# Fitting a nanobody to Mini-ribonuclease 3

The surface this nanobody covers on Mini-ribonuclease 3, from a Clostridiales bacterium, is mostly helical, with a loop along one side. It mixes small hydrophobic side chains with glutamates, lysines and arginines, whose long stems offer places to pack and whose tips carry charge.

Target sequence: MYSPLVWAYIGDAVYELRVRERLIEKSYAKPHTLHLRSIKLVNAKKQARILEGLEETLTEEEKTIARRARNTKNFHVPKGTSVAEYAKSTALEAVLGYHHINGNEKRKEEILEKIIILIEQNN

Starting nanobody: EVQLVESGGGLVQPGGSLRLSCTTSTSLSTLYYMGWYRQAPGKQRELVASINIEGNTNYADSMKGRFTISRDNARNTVFLEMNNLTTEDTAVYYCNAVRFLKLFDADEYWGQGTQVTVSS

This is the structural model for those sequences.
Amino acid sequence: MYSPLVWAYIGDAVYELRVRERLIEKSYAKPHTLHLRSIKLVNAKKQARILEGLEETLTEEEKTIARRARNTKNFHVPKGTSVAEYAKSTALEAVLGYHHINGNEKRKEEILEKIIILIEQNN
Amino acid sequence: EVQLVESGGGLVQPGGSLRLSCTTSTSLSTLYYMGWYRQAPGKQRELVASINIEGNTNYADSMKGRFTISRDNARNTVFLEMNNLTTEDTAVYYCNAVRFLKLFDADEYWGQGTQVTVSS
């Protein structure tokens, strides 16, 4: 059984990959432009808002994973990000990483689809 | 609401020491996170040290070895021990706390700040 932080480590990549896939689906922009667009969608502040929007869709198991990740550590928080935002971004990544590592592909894709919908809504 | 009151600031010579205190109006056991931040004139506020509800501490790299954060749950007080101070440590020091009311709903609280001046 991996720790919530290991799940978040993996989930960071899962989230970013899906965002990058979505960006190339929408345009033929050059890689530098794609990068600039992606960093606006993968940062901790954005992830925290996404997690808030997912709350009602999370199972009790997923909420437990999110809470554990939120509570595990608050090491160095990135500039421009609050402690609460960083804790929530870690929780989102842990839920995605949990499903990825355990091969729960259907549920992972369901959550990722809801994430894309929330990203494309104007906050 | 949680009130945070800082004390212990003042004027000190380079190489000197100060202990800052932050007293809270609620039990420390209800606070997810407490931190000390500082802001020097013309600079952005920066983390100095933090302690979470589990007692894990974190320090900005430039403060490691010189500053120590600790807490006294019985007195609802968090301390910042500052040693070997230099003029670059001159700033207003702020106490900060975060409390989660729900899984994803958090409140953030700040004190009014206490001035630390390091001058020859």

All structures and binding effects described here are computed, and none has been measured. Residues are numbered sequentially along each chain, without an antibody numbering scheme.

In the starting model, the nanobody's CDR1 sits against target residues Arg70, Asn71, Val83 and Ala87. CDR2 lies beside the target loop that carries Phe75, and CDR3 reaches across the helices toward the target's Leu51 and Glu55. Each candidate is made from the best design so far, called the baseline, and compared with it.

## The target loop and the helices beside it

The first candidate is S50A, at a CDR2 serine with no lasting contact with the target. Predicted affinity is about the same, so the baseline stays. Ala50 rests against target Phe75, as the nanobody's Tyr33 and Asn52 now do too, but this extra packing apparently adds little.

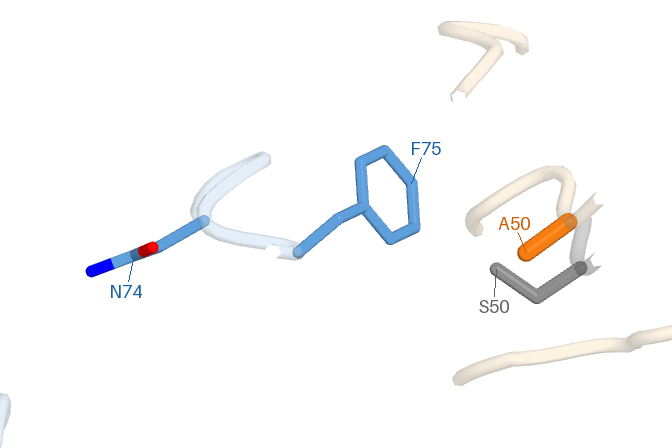
S50A beside target Asn74 and Phe75, with the old side chain in gray, the new one in orange and target residues in blue. Each close-up shows one of several predicted models, with close polar atoms joined by dashes; the text goes by what most predictions agree on, which may be fewer bonds.

L103Y changes a CDR3 leucine that lies against target Lys63 and Arg67 and hydrogen-bonds through its backbone to Arg70. The candidate is predicted to bind worse and is dropped. Its position on the target is uncertain, though one possibility is that a rigid ring fits along those stems less easily than leucine does.

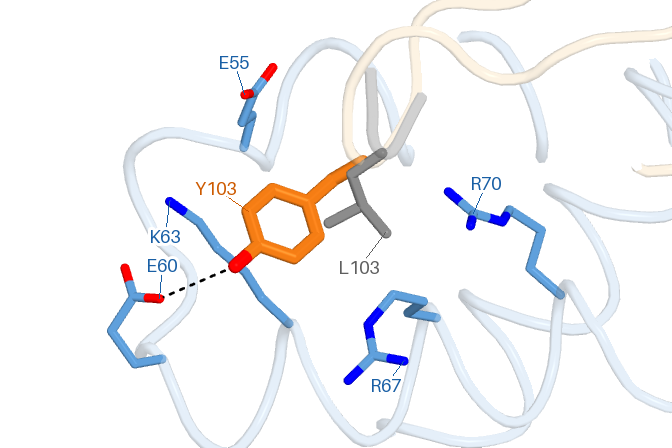
L103Y among target Glu55, Lys63, Arg67 and Arg70.

F100A+A106V alters two CDR3 residues. Phe100 leans on target Arg70 and Ala84, while Ala106 only grazes Ala84. The pair ranks lower, and no dependable model of the complex emerges. Losing the phenyl ring plausibly costs packing, but that effect cannot be separated from the added valine.

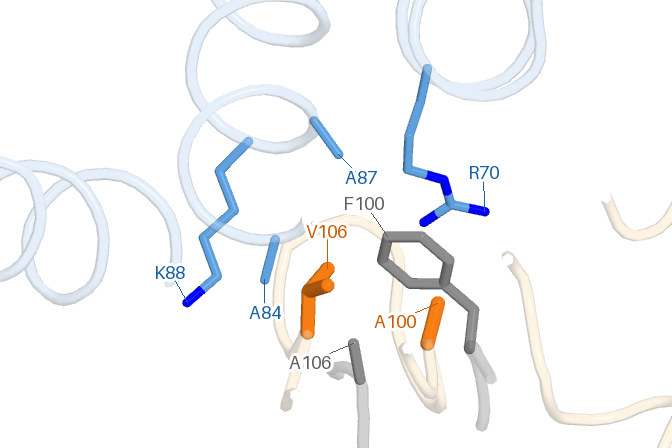
F100A+A106V with target Arg70, Ala84, Ala87 and Lys88.

In CDR1, Y33E replaces a tyrosine that covers target Val83. Predicted affinity is far lower. The glutamate's contacts cannot be assigned, but a charged carboxylate is probably a poor partner for valine, which offers nothing to replace the water it would shed.

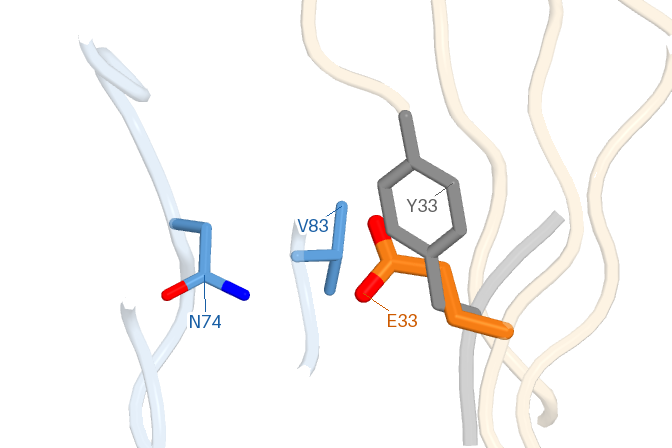
Y33E near target Asn74 and Val83.

F100L exchanges the ring lying on target Arg70 and Ala84 for a branched side chain. This candidate is predicted to bind far worse, with no clear placement on the target. Since leucine is also hydrophobic, the site seems to need something more specific, perhaps a flat face to lay against the arginine.

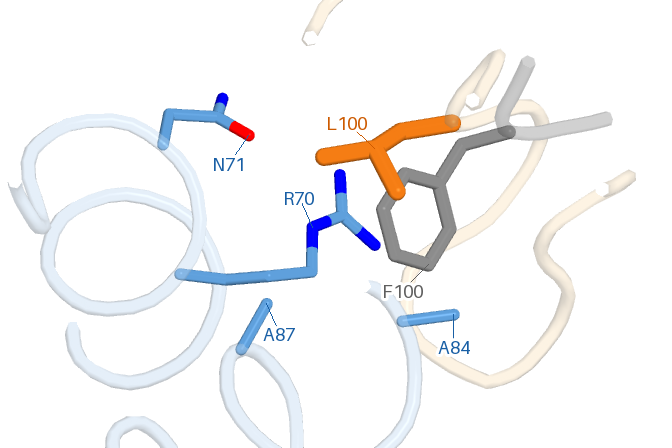
F100L with target Arg70, Asn71, Ala84 and Ala87.

## The rim and the patch around target Val83

N52L changes a CDR2 asparagine that brushes target Thr72 and Lys73. The ranking hardly moves, and the substitution is not kept. Leucine skims the same residues along with Asn71, probably too lightly to bury much hydrophobic surface.

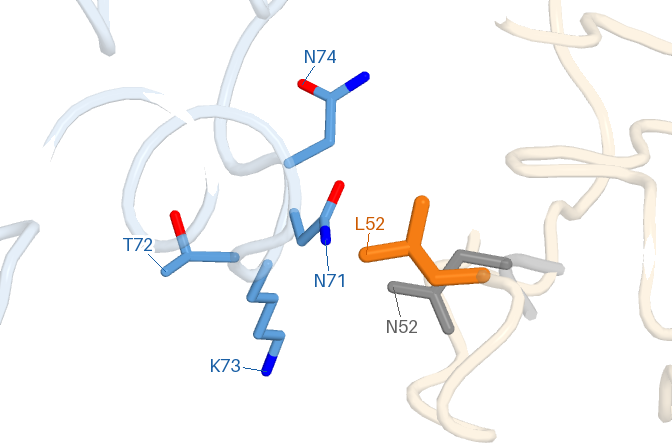
N52L alongside target Asn71, Thr72, Lys73 and Asn74.

Y33F+E108F removes the hydroxyl from the tyrosine on target Val83 and replaces a CDR3 glutamate that only just reaches target Ser82. Together they are expected to hurt. The modelled complex is too uncertain to show why, and either substitution could be responsible.

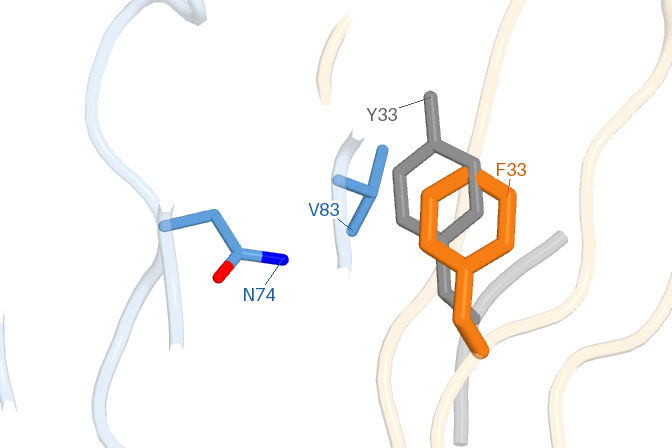
Y33F with target Asn74 and Val83.

E108Y changes that glutamate near target Ser82 on its own. The candidate ranks lower and cannot be placed reliably. So faint an original contact does not explain the loss, although the glutamate's charge or its influence on the shape of CDR3 might matter.

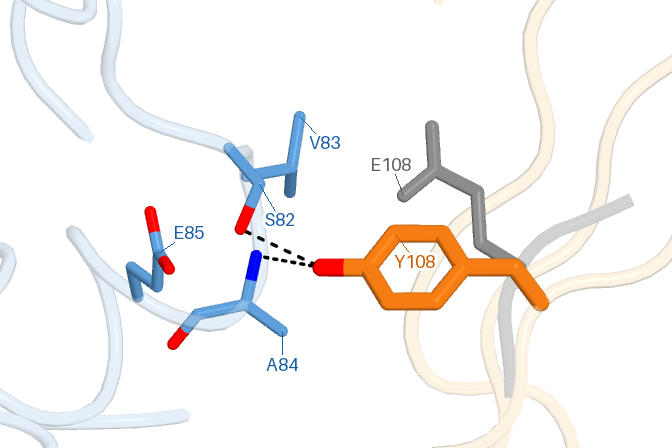
E108Y beside target Ser82, Val83, Ala84 and Glu85.

Y33R puts a positive charge where the tyrosine meets target Val83. Predicted affinity is lower, and the new contacts are unresolved. With both a positive and a negative residue faring poorly here, the likely preference is for an uncharged surface over the valine.

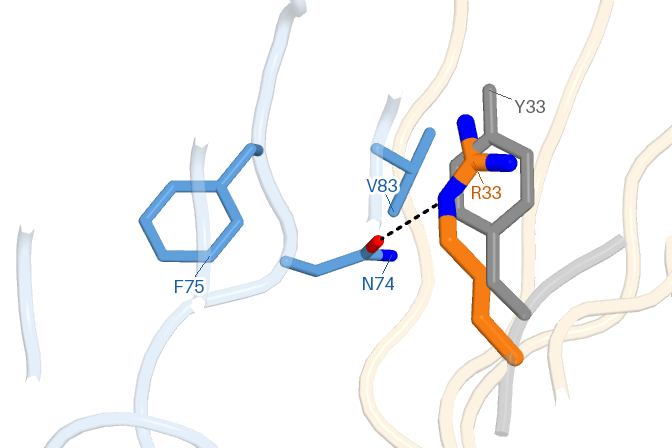
Y33R near target Asn74, Phe75 and Val83.

N56L alters a CDR2 asparagine that has no consistent partner on the target. It is predicted to bind about as well as the baseline, which remains the starting design. Leu56 now touches target Lys73, and the backbone of neighbouring Thr57 hydrogen-bonds to that lysine. Such contacts at the rim may do little more than replace interactions with water.

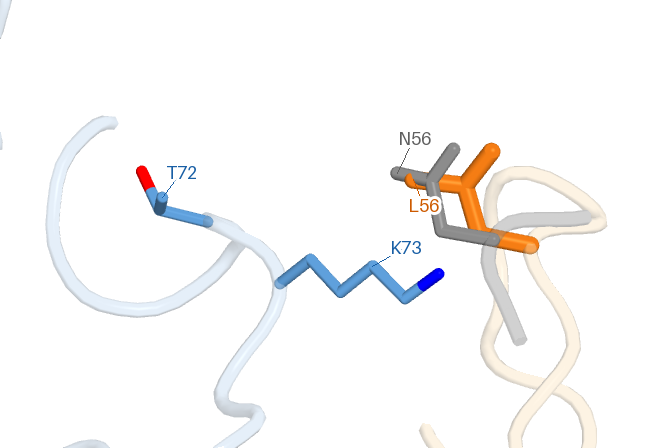
N56L next to target Thr72 and Lys73.

## From target Arg70 across to Leu51

Y32L+F104I swaps two aromatic residues for aliphatic ones. Tyr32 in CDR1 hydrogen-bonds to the backbone of target Arg70 and nestles among Arg70, Asn71, Val83 and Ala87. Phe104 in CDR3 contacts target Leu51, Glu55, Leu58, Ala66 and Lys88, with a backbone hydrogen bond to Lys88. The combination is predicted to bind worse and gives no trustworthy structure. Packing may be lost at either site, and leucine cannot make the tyrosine's side-chain hydrogen bonds, but the blame cannot be divided.

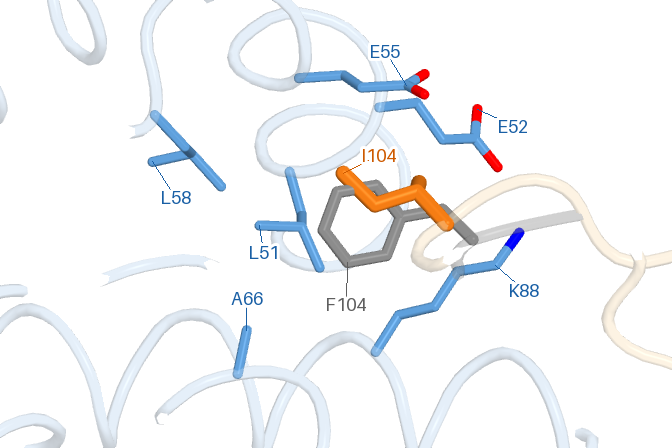
F104I among target Leu51, Glu55, Leu58, Ala66 and Lys88.

Y32W enlarges the ring that sits between target Arg70, Asn71, Val83 and Ala87. This substitution is expected to help, and it enters the baseline. Trp32 still lies against Arg70, Val83 and Ala87 and extends to target Ala84, which the nanobody's Phe100 stops touching in this model. A hydrogen bond to Asn71 replaces the one to the Arg70 backbone. The indole probably suits this spot because it spreads over small hydrophobic side chains while still offering a hydrogen-bond donor.

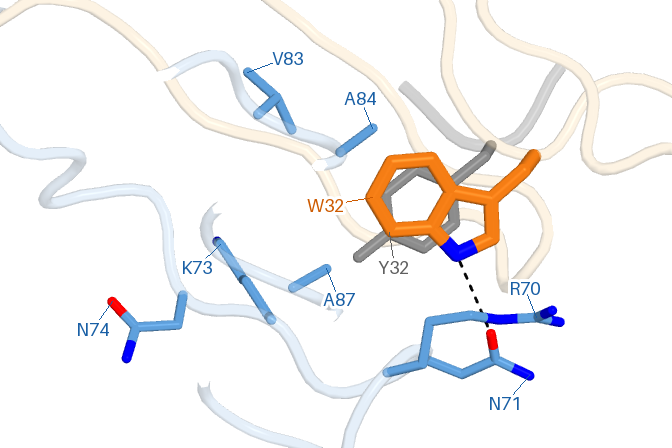
Y32W with target Arg70, Asn71, Val83, Ala84 and Ala87.

F104A cuts away the ring that contacts target Leu51, Glu55, Leu58, Ala66 and Lys88. Predicted affinity is higher, so the baseline becomes Y32W+F104A. Ala104 tucks against target Leu51 and Glu52, and its backbone hydrogen-bonds to Glu55 as well as Lys88. The nanobody's Lys102 also engages, lying along target Glu55, forming a salt bridge with Glu56 and making a backbone hydrogen bond to Arg70. A likely reading is that the smaller residue lets CDR3 settle where its main chain can bond to the target. A side chain with many contacts can still be holding its loop back.

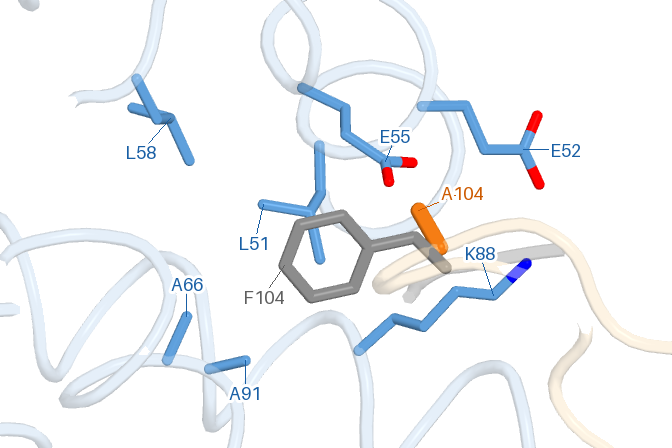
F104A among target Leu51, Glu52, Glu55, Leu58, Ala66 and Lys88.

## CDR3 along the helices

I53L+F100V pairs a change at Ile53, a CDR2 residue without a stable target contact, with one at Phe100, which in the current baseline meets target Arg70, Ala84 and Lys88. The candidate ranks far lower, and its binding geometry is unsettled. Given the result for F100L, the valine is the likelier cause, although I53L is never tested alone.

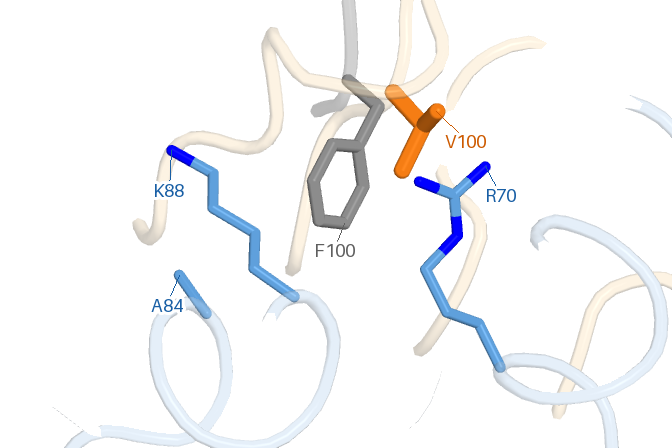
F100V with target Arg70, Ala84 and Lys88.

F100H places a smaller, more polar ring where phenylalanine touches those same target residues. It is predicted to bind far worse and yields no convincing arrangement of its own. Flatness alone seems insufficient, so the size and nonpolar character of the phenyl ring probably both count.

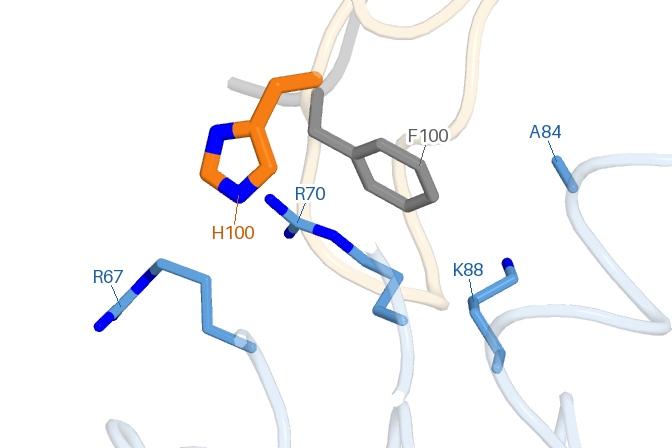
F100H laid onto the baseline's pose, with target Arg67, Arg70, Ala84 and Lys88.

T30S+K102T changes Thr30 in CDR1, which makes no regular contact, and Lys102, which lies along target Glu55, pairs with Glu56 and bonds through its backbone to Arg70. The candidate ranks higher, and both substitutions are carried forward. Ser30 likewise finds no steady partner. Thr102 gives up the salt bridge but hydrogen-bonds to Glu55 and keeps the backbone bond to Arg70. A short polar side chain may cost less to hold in place than a flexible lysine. The contacts point to position 102, but a contribution from T30S cannot be excluded.

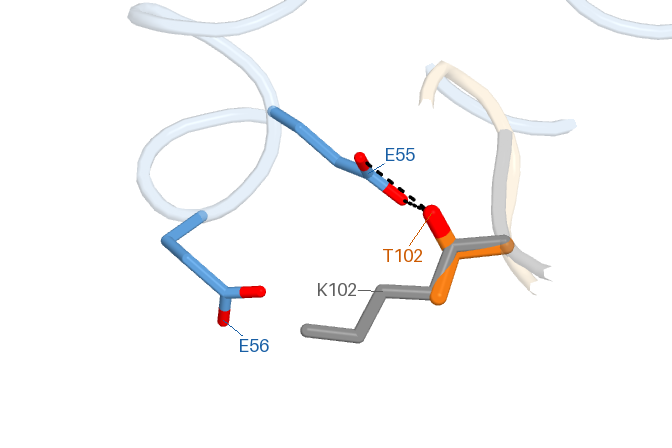
K102T beside target Glu55 and Glu56.

Y33F+L103F alters the tyrosine on target Val83 together with Leu103. In this baseline the leucine fits against target Glu55, Lys63, Ala66 and Arg67, with backbone hydrogen bonds to Glu55 and Arg70. Predicted affinity is lower, and the baseline stands. Phe33 still covers Val83, while Phe103 reaches further, to target Leu51 and Leu58. However, nanobody residues 103 and 104 both lose their backbone bonds to Glu55, and Phe100 loses touch with target Ala84. The larger ring may push CDR3 out of position, though the missing hydroxyl at 33 could also matter.

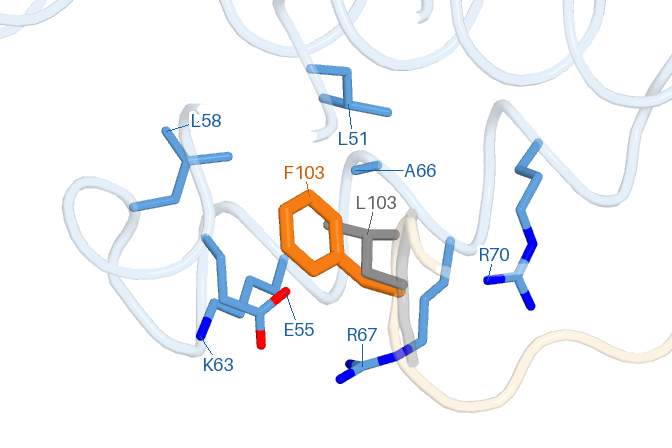
L103F among target Leu51, Glu55, Leu58, Lys63, Ala66, Arg67 and Arg70.

F100Y+L103V adds a hydroxyl to the ring on target Arg70, Ala84 and Lys88, and shortens the leucine against target Glu55, Lys63, Ala66 and Arg67. The pair is expected to hurt greatly. Tyr100 stays on Arg70 and Lys88 but trades its packing on Ala84 for a hydrogen bond to that residue's backbone. Val103 keeps its backbone bonds yet no longer reaches Ala66 or Arg67. The cost of burying a hydroxyl, the thinner packing, or both could account for the drop.

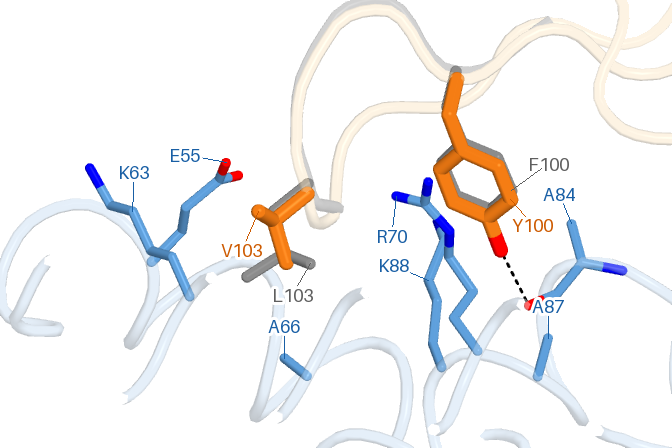
F100Y+L103V with target Glu55, Lys63, Ala66, Arg70, Ala84 and Lys88.

## The interface as a whole

The best design is T30S+Y32W+K102T+F104A. It is predicted to bind far better than the starting nanobody, and its interface is modelled with confidence.

Final sequence: EVQLVESGGGLVQPGGSLRLSCTTSTSLSSLWYMGWYRQAPGKQRELVASINIEGNTNYADSMKGRFTISRDNARNTVFLEMNNLTTEDTAVYYCNAVRFLTLADADEYWGQGTQVTVSS

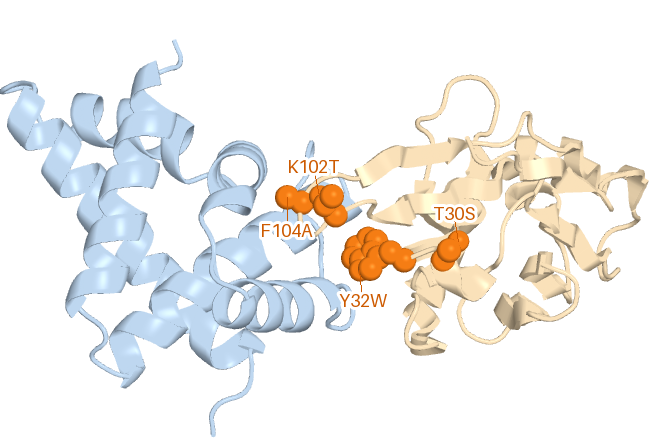
The final complex, with the target in pale blue, the nanobody in pale orange and the side chains that differ from the start as orange spheres.

The predictions favor an interface carried by nanobody positions 32 and 33 in CDR1 and 100 and 102 to 104 in CDR3. Over target Arg70, Val83, Ala84 and Ala87, they favor aromatic rings: tryptophan at 32 for broad coverage and a hydrogen bond to target Asn71, tyrosine at 33, and phenylalanine at 100. Every candidate that replaces Phe100 ranks lower, most of them by a wide margin.

Around target Glu55, they favor a compact stretch of CDR3 that bonds through its backbone. That means a short polar residue such as threonine at 102 (tested only alongside T30S), leucine at 103 to fit against target Lys63, Ala66 and Arg67, and a small alanine at 104.

By the same predictions, the things to avoid are charge at 33, aliphatic or polar replacements at 100, and aromatic rings at 103 or 108. Hydrophobic substitutions at CDR2 positions 50, 52 and 56 bring little expected gain, and extra bulk in CDR3 looks unattractive wherever it costs the backbone hydrogen bonds to target Glu55.